A minibinder for a tRNA-specific adenosine deaminase

The target was a tRNA-specific adenosine deaminase from an unclassified Candidatus Xiphinematobacter, possibly a single domain of it.

Target sequence: MANKVVHGRNIPVEGTGVRSSPYLSMVGQMLDRYFMGEALRQARKALDLEEVPVGVAIVRREVVIARAHNQVEVLGDATAHAEILAIRQAEYMIGDWRLTDCVLYVTKEPCPMCAGAMVQARLSQVVFGCPDPSSGGAGGRVNLLQMPGRNHHCKIVAGVRNAECRRLLKKFFSNRRRPSV

Its site was mostly helical, with a hydrophobic stretch (Y23, L24, M26, V27, M30, L31, Y34) beside charged residues including R33, R41, E164 and R167.

Starting 68-residue binder: DEDEEEDKKDKKMLTKFARKLIKKYKSGGGDKEAKKETKKALRALKIMFDDYDNDKRLKEAIEEILEQ

The structures and binding changes described here were all computed, never measured. Every substitution was in the binder, and each mutant was compared with the parent sequence, the best design up to then.

1. The D3Y/M48Q mutant was predicted to bind far less strongly than the parent sequence. Loop residue D3 had formed salt bridges with target R44 and R167, while M48, in helix 2, had rested against target M30, L31 and Y34. No reliable bound arrangement emerged, so either loss could have been responsible.

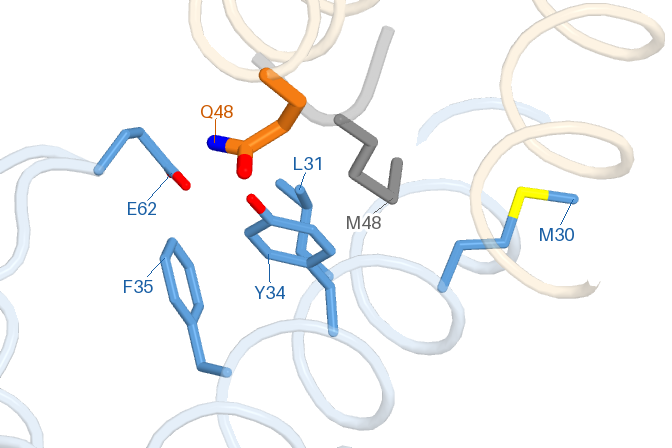
M48Q near target M30, L31 and Y34, with the old side chain gray, the new one orange and target residues blue. Here and below, any dashes link polar atoms that lie close in one sampled model; the discussion ignores those that don't recur across predictions.

2. Carrying M13N and E37Y, the binder was expected to attach about as firmly. Position 13, in helix 1, still only grazed target M30. The tyrosine in helix 2 settled against target S21 and L24, but binder L14 and L45 lost contact with target M30, perhaps cancelling that gain.

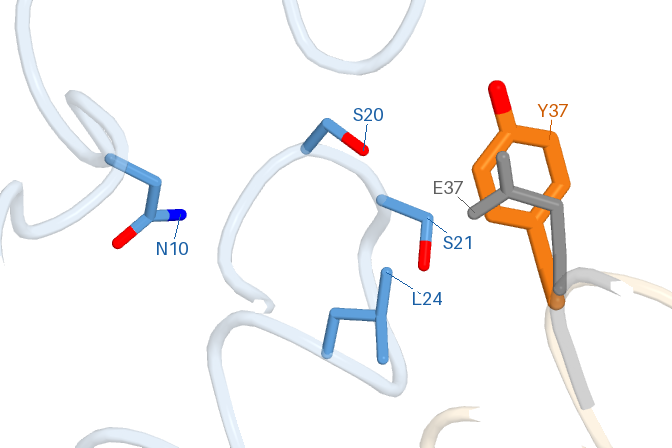
E37Y with target S21 and L24.

3. For K40Q and A44V, both in helix 2, predicted binding was flat. Position 40 stayed at the fringe of target L24, while valine reached target V27 and L31 better than alanine had. Target M30 gained binder M13 as a partner but lost L14 and L45.

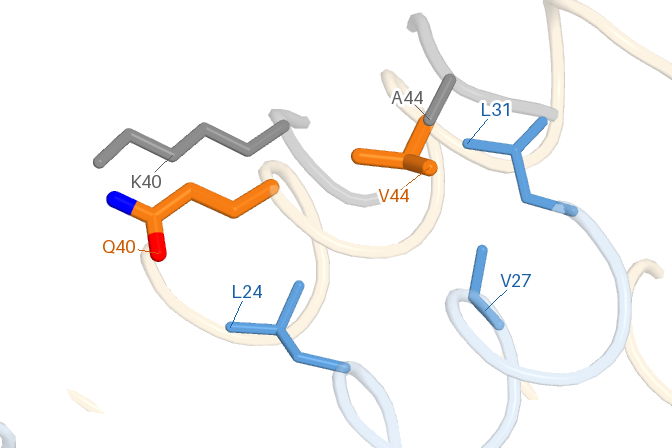
A44V and K40Q with target L24, V27 and L31.

4. The E4T/M13S mutant seemed, in the model, to bind more strongly and became the parent sequence. Loop residue T4 brushed target R44, R161 and E164, where glutamate had made no lasting contact, and position 13 remained marginal. Binder E2 and D3 each lost a salt bridge, so the contacts did not explain the improvement.

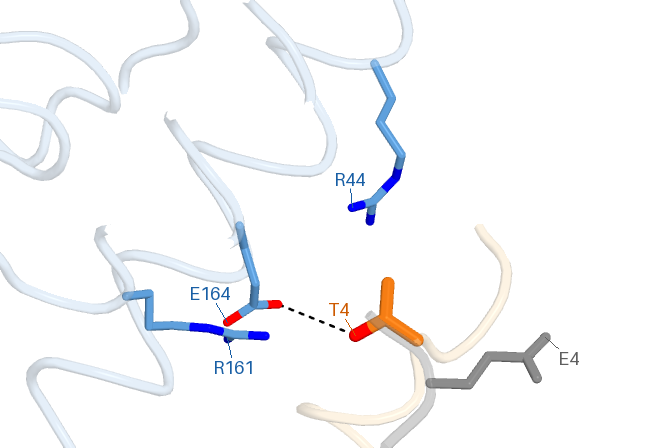
E4T with target R44, R161 and E164.

5. With T38Y and K40E in helix 2, the binder was predicted to hold more firmly, and both were carried forward. Tyrosine lay against target Y23, which threonine had not steadily reached, while position 40 largely withdrew from target L24. The aromatic pairing plausibly helped, though neither substitution was tested alone.

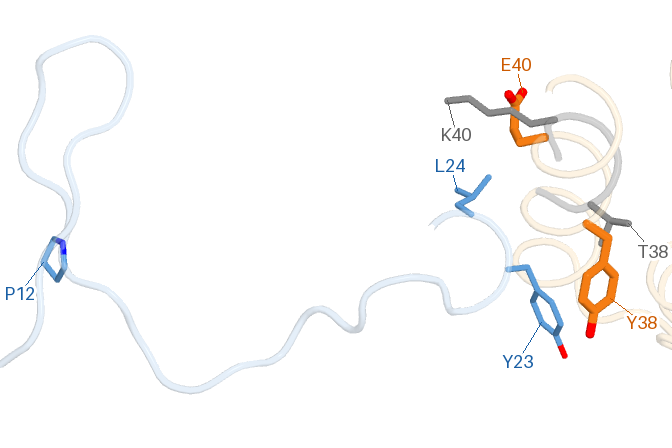
K40E and T38Y with target Y23 and L24.

6. For L14V and F49I, computed binding was up, making this mutant the parent sequence. In helix 1, valine met target M30, with which leucine by then had no stable contact. Position 49, in helix 2, engaged the target neither before nor after. Restored hydrophobic contact may have mattered, but so might an indirect effect of isoleucine.

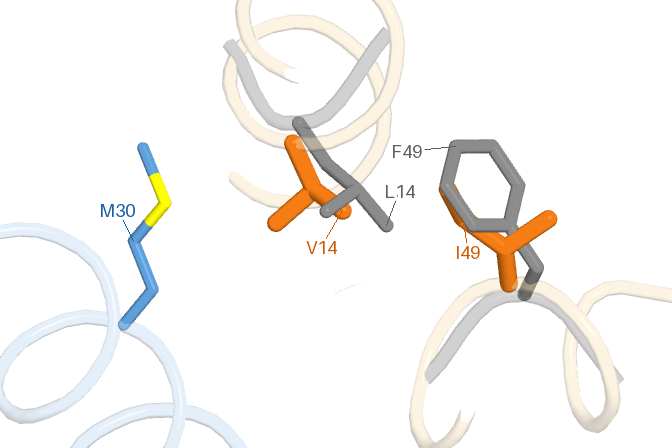
L14V and F49I with target M30.

7. The D51G/D53G mutant was predicted to bind about as strongly as the parent sequence. D51, in helix 2, had leaned on and hydrogen-bonded to target Y34, but sat near the like-charged target E38. Glycine gave up most of this, and binder Y52 moved against the same tyrosine. Losses and gains may have balanced. Loop position 53 had no lasting target contact either way.

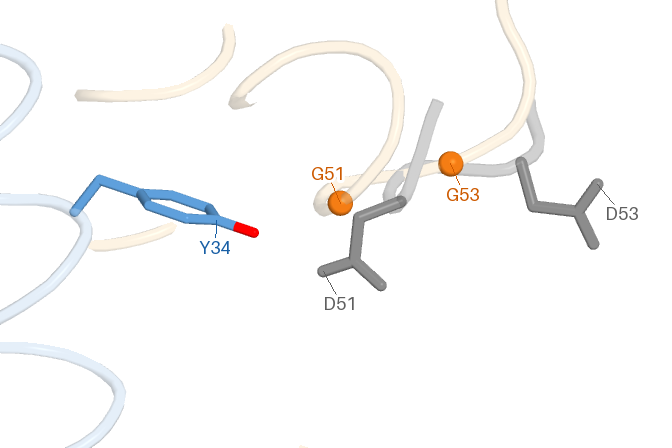
D51G and D53G with target Y34.

8. Carrying A44L and D51G, the binder was expected to attach with similar firmness. Glycine again lost the hydrogen bond to target Y34. Leucine extended to target V27, L31 and E62, and binder R43 formed a salt bridge with that glutamate. The added contacts brought no net benefit.

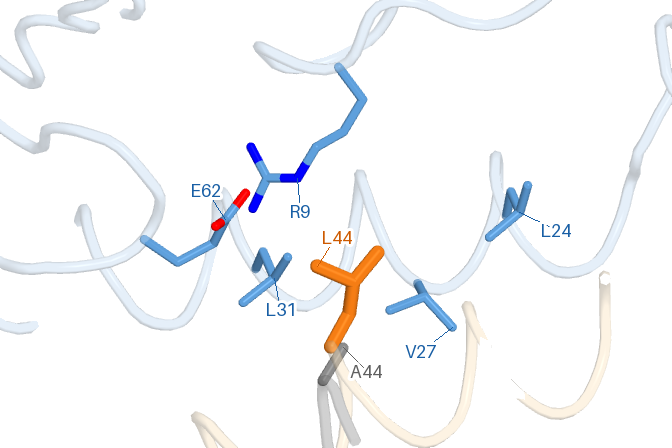
A44L with target V27, L31 and E62.

9. For E6G and L21K, both in helix 1, predicted binding was down. Glycine removed a salt bridge to target R167, though also a like-charge approach to target E164. K21 still touched target Y23, but binder K24 no longer did. The lost bridge, glycine's poor helix propensity or the new charge could each have contributed.

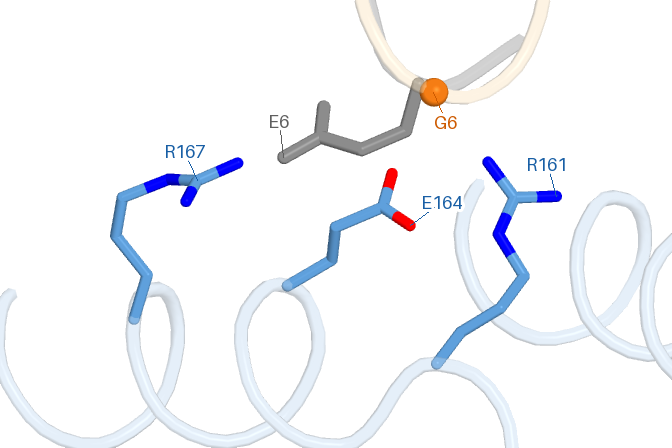
E6G with target R161, E164 and R167.

10. The A44I/D51G mutant appeared, by prediction, to match the parent sequence. Isoleucine nestled against target V27 and L31, while glycine hardly reached target Y34. As with valine and leucine, extra bulk at position 44 seemed tolerated without clear reward.

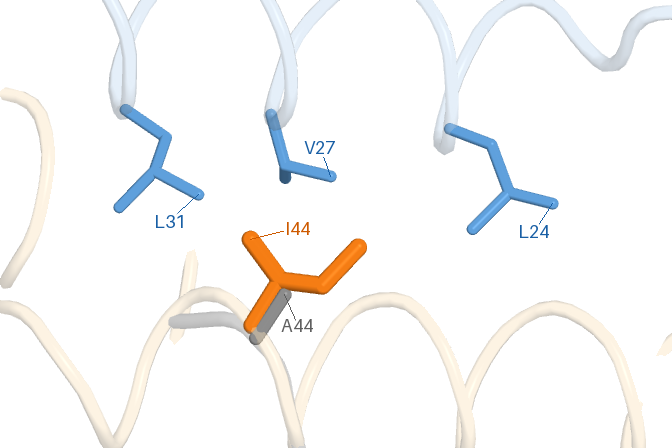
A44I with target L24, V27 and L31.

11. With L21M and E37Q, the binder was modelled as holding about equally well. Methionine kept leucine's contact with target Y23, and glutamine kept glutamate's with target S21. Both substitutions roughly preserved size, which probably suited these positions.

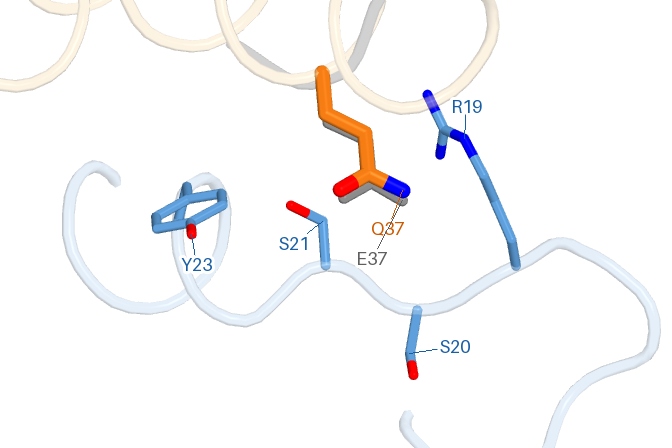
E37Q with target S21 and Y23.

12. For L21P and K24M, computed binding was sharply down. Proline still touched target Y23, but M24 lost the contact lysine had made there, and binder Y38 lost its own. Binder D10 also sat less closely against target R33. Proline lacks a backbone amide hydrogen and may have distorted helix 1.

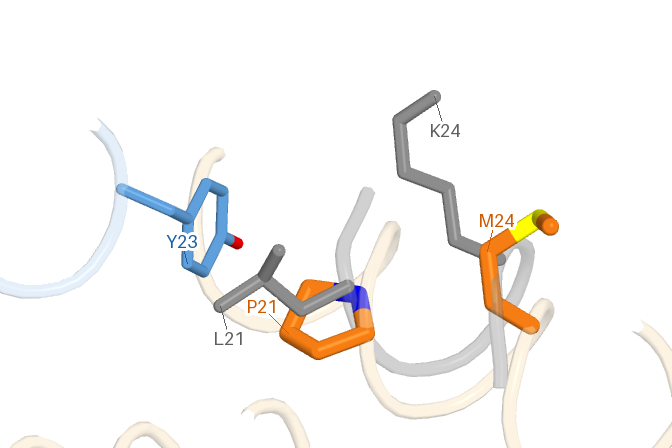
L21P and K24M with target Y23.

13. The D7Q/A41K mutant was predicted to bind less strongly than the parent sequence. In helix 1, salt bridges from D7 to target R41 and R161 gave way to a hydrogen bond with the latter. In helix 2, lysine pressed against target Y23 and V27, which alanine had only skimmed. Both weaker charge pairing and a charge on hydrophobic surface were plausible costs.

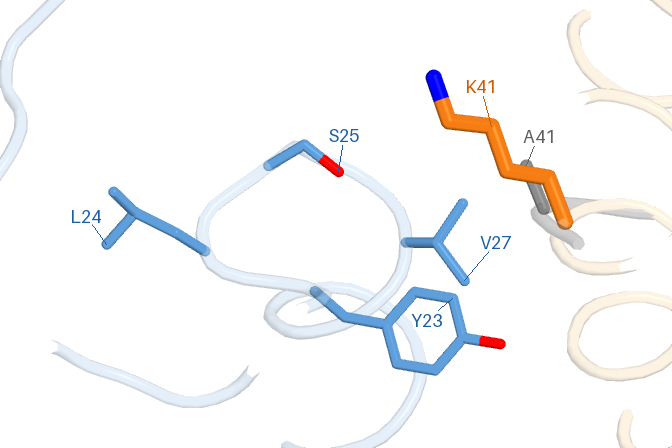
A41K with target Y23, L24 and V27.

14. Carrying D7E and E37D, the binder was expected to attach less firmly. The longer E7 retained the bridges to target R41 and R161, while the shorter D37 traded contact with target S21 for a bridge to target R19. The contacts offered no clear explanation, although side-chain length may have mattered.

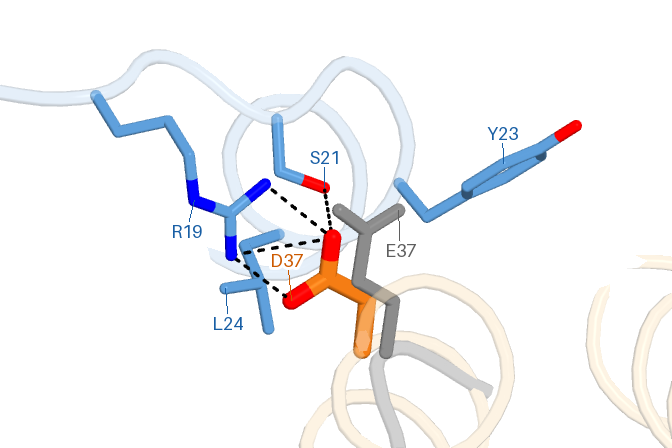
E37D with target R19 and S21.

15. For D10Q and F17Q, both in helix 1, predicted binding was far down. Q10 stayed against target R33 but exchanged the salt bridge for a hydrogen bond to the backbone of target M30. F17 had spanned target Y23, M26, V27 and M30, whereas glutamine reached only the methionines. Binder E6 also lost its bridge to target R167. Both hydrophobic cover and charge pairing probably suffered.

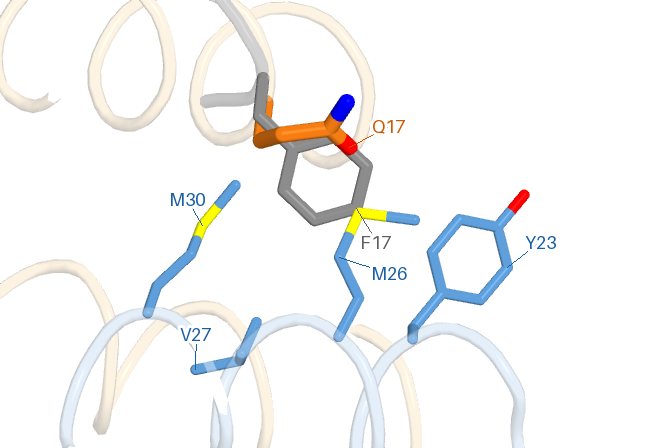
F17Q with target Y23, M26, V27 and M30.

The best design was mutant 6, carrying E4T, M13S, L14V, T38Y, K40E and F49I. It was predicted to bind far better than the start, with a confidently modelled interface.

Final sequence: DEDTEEDKKDKKSVTKFARKLIKKYKSGGGDKEAKKEYKEALRALKIMIDDYDNDKRLKEAIEEILEQ

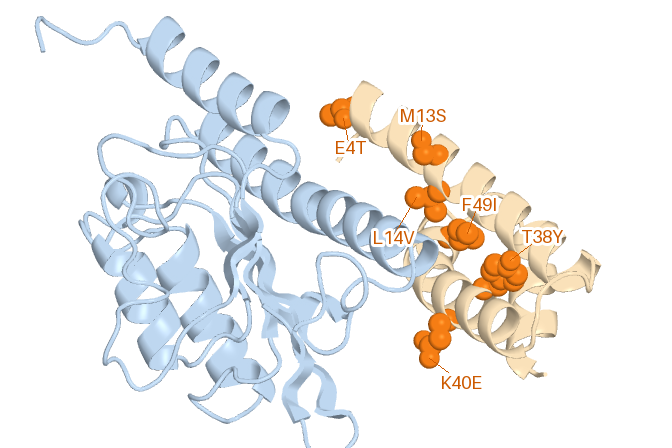
The final complex, with the target pale blue, the binder pale orange and side chains differing from the start as orange spheres.

Because substitutions came in pairs, the lessons for single positions remained inferences. The predictions favored hydrophobic cover of the target surface from Y23 to Y34: an aromatic at binder position 17, aliphatic side chains at 14, 45, 47 and 48, and binder Y38, K24 and a leucine or methionine at 21 around target Y23. They also favored acidic binder residues E6, D7 and D10 facing target R167, R41/R161 and R33, respectively. Enlarging binder A44 or removing the D51 side chain offered no clear gain. The changes to avoid were those found in mutants predicted to bind worse: glutamine at binder 17 or 48, proline or lysine at 21, lysine at 41, loss of the acids at 3, 6, 7 or 10, and the paired swap of acid lengths at 7 and 37.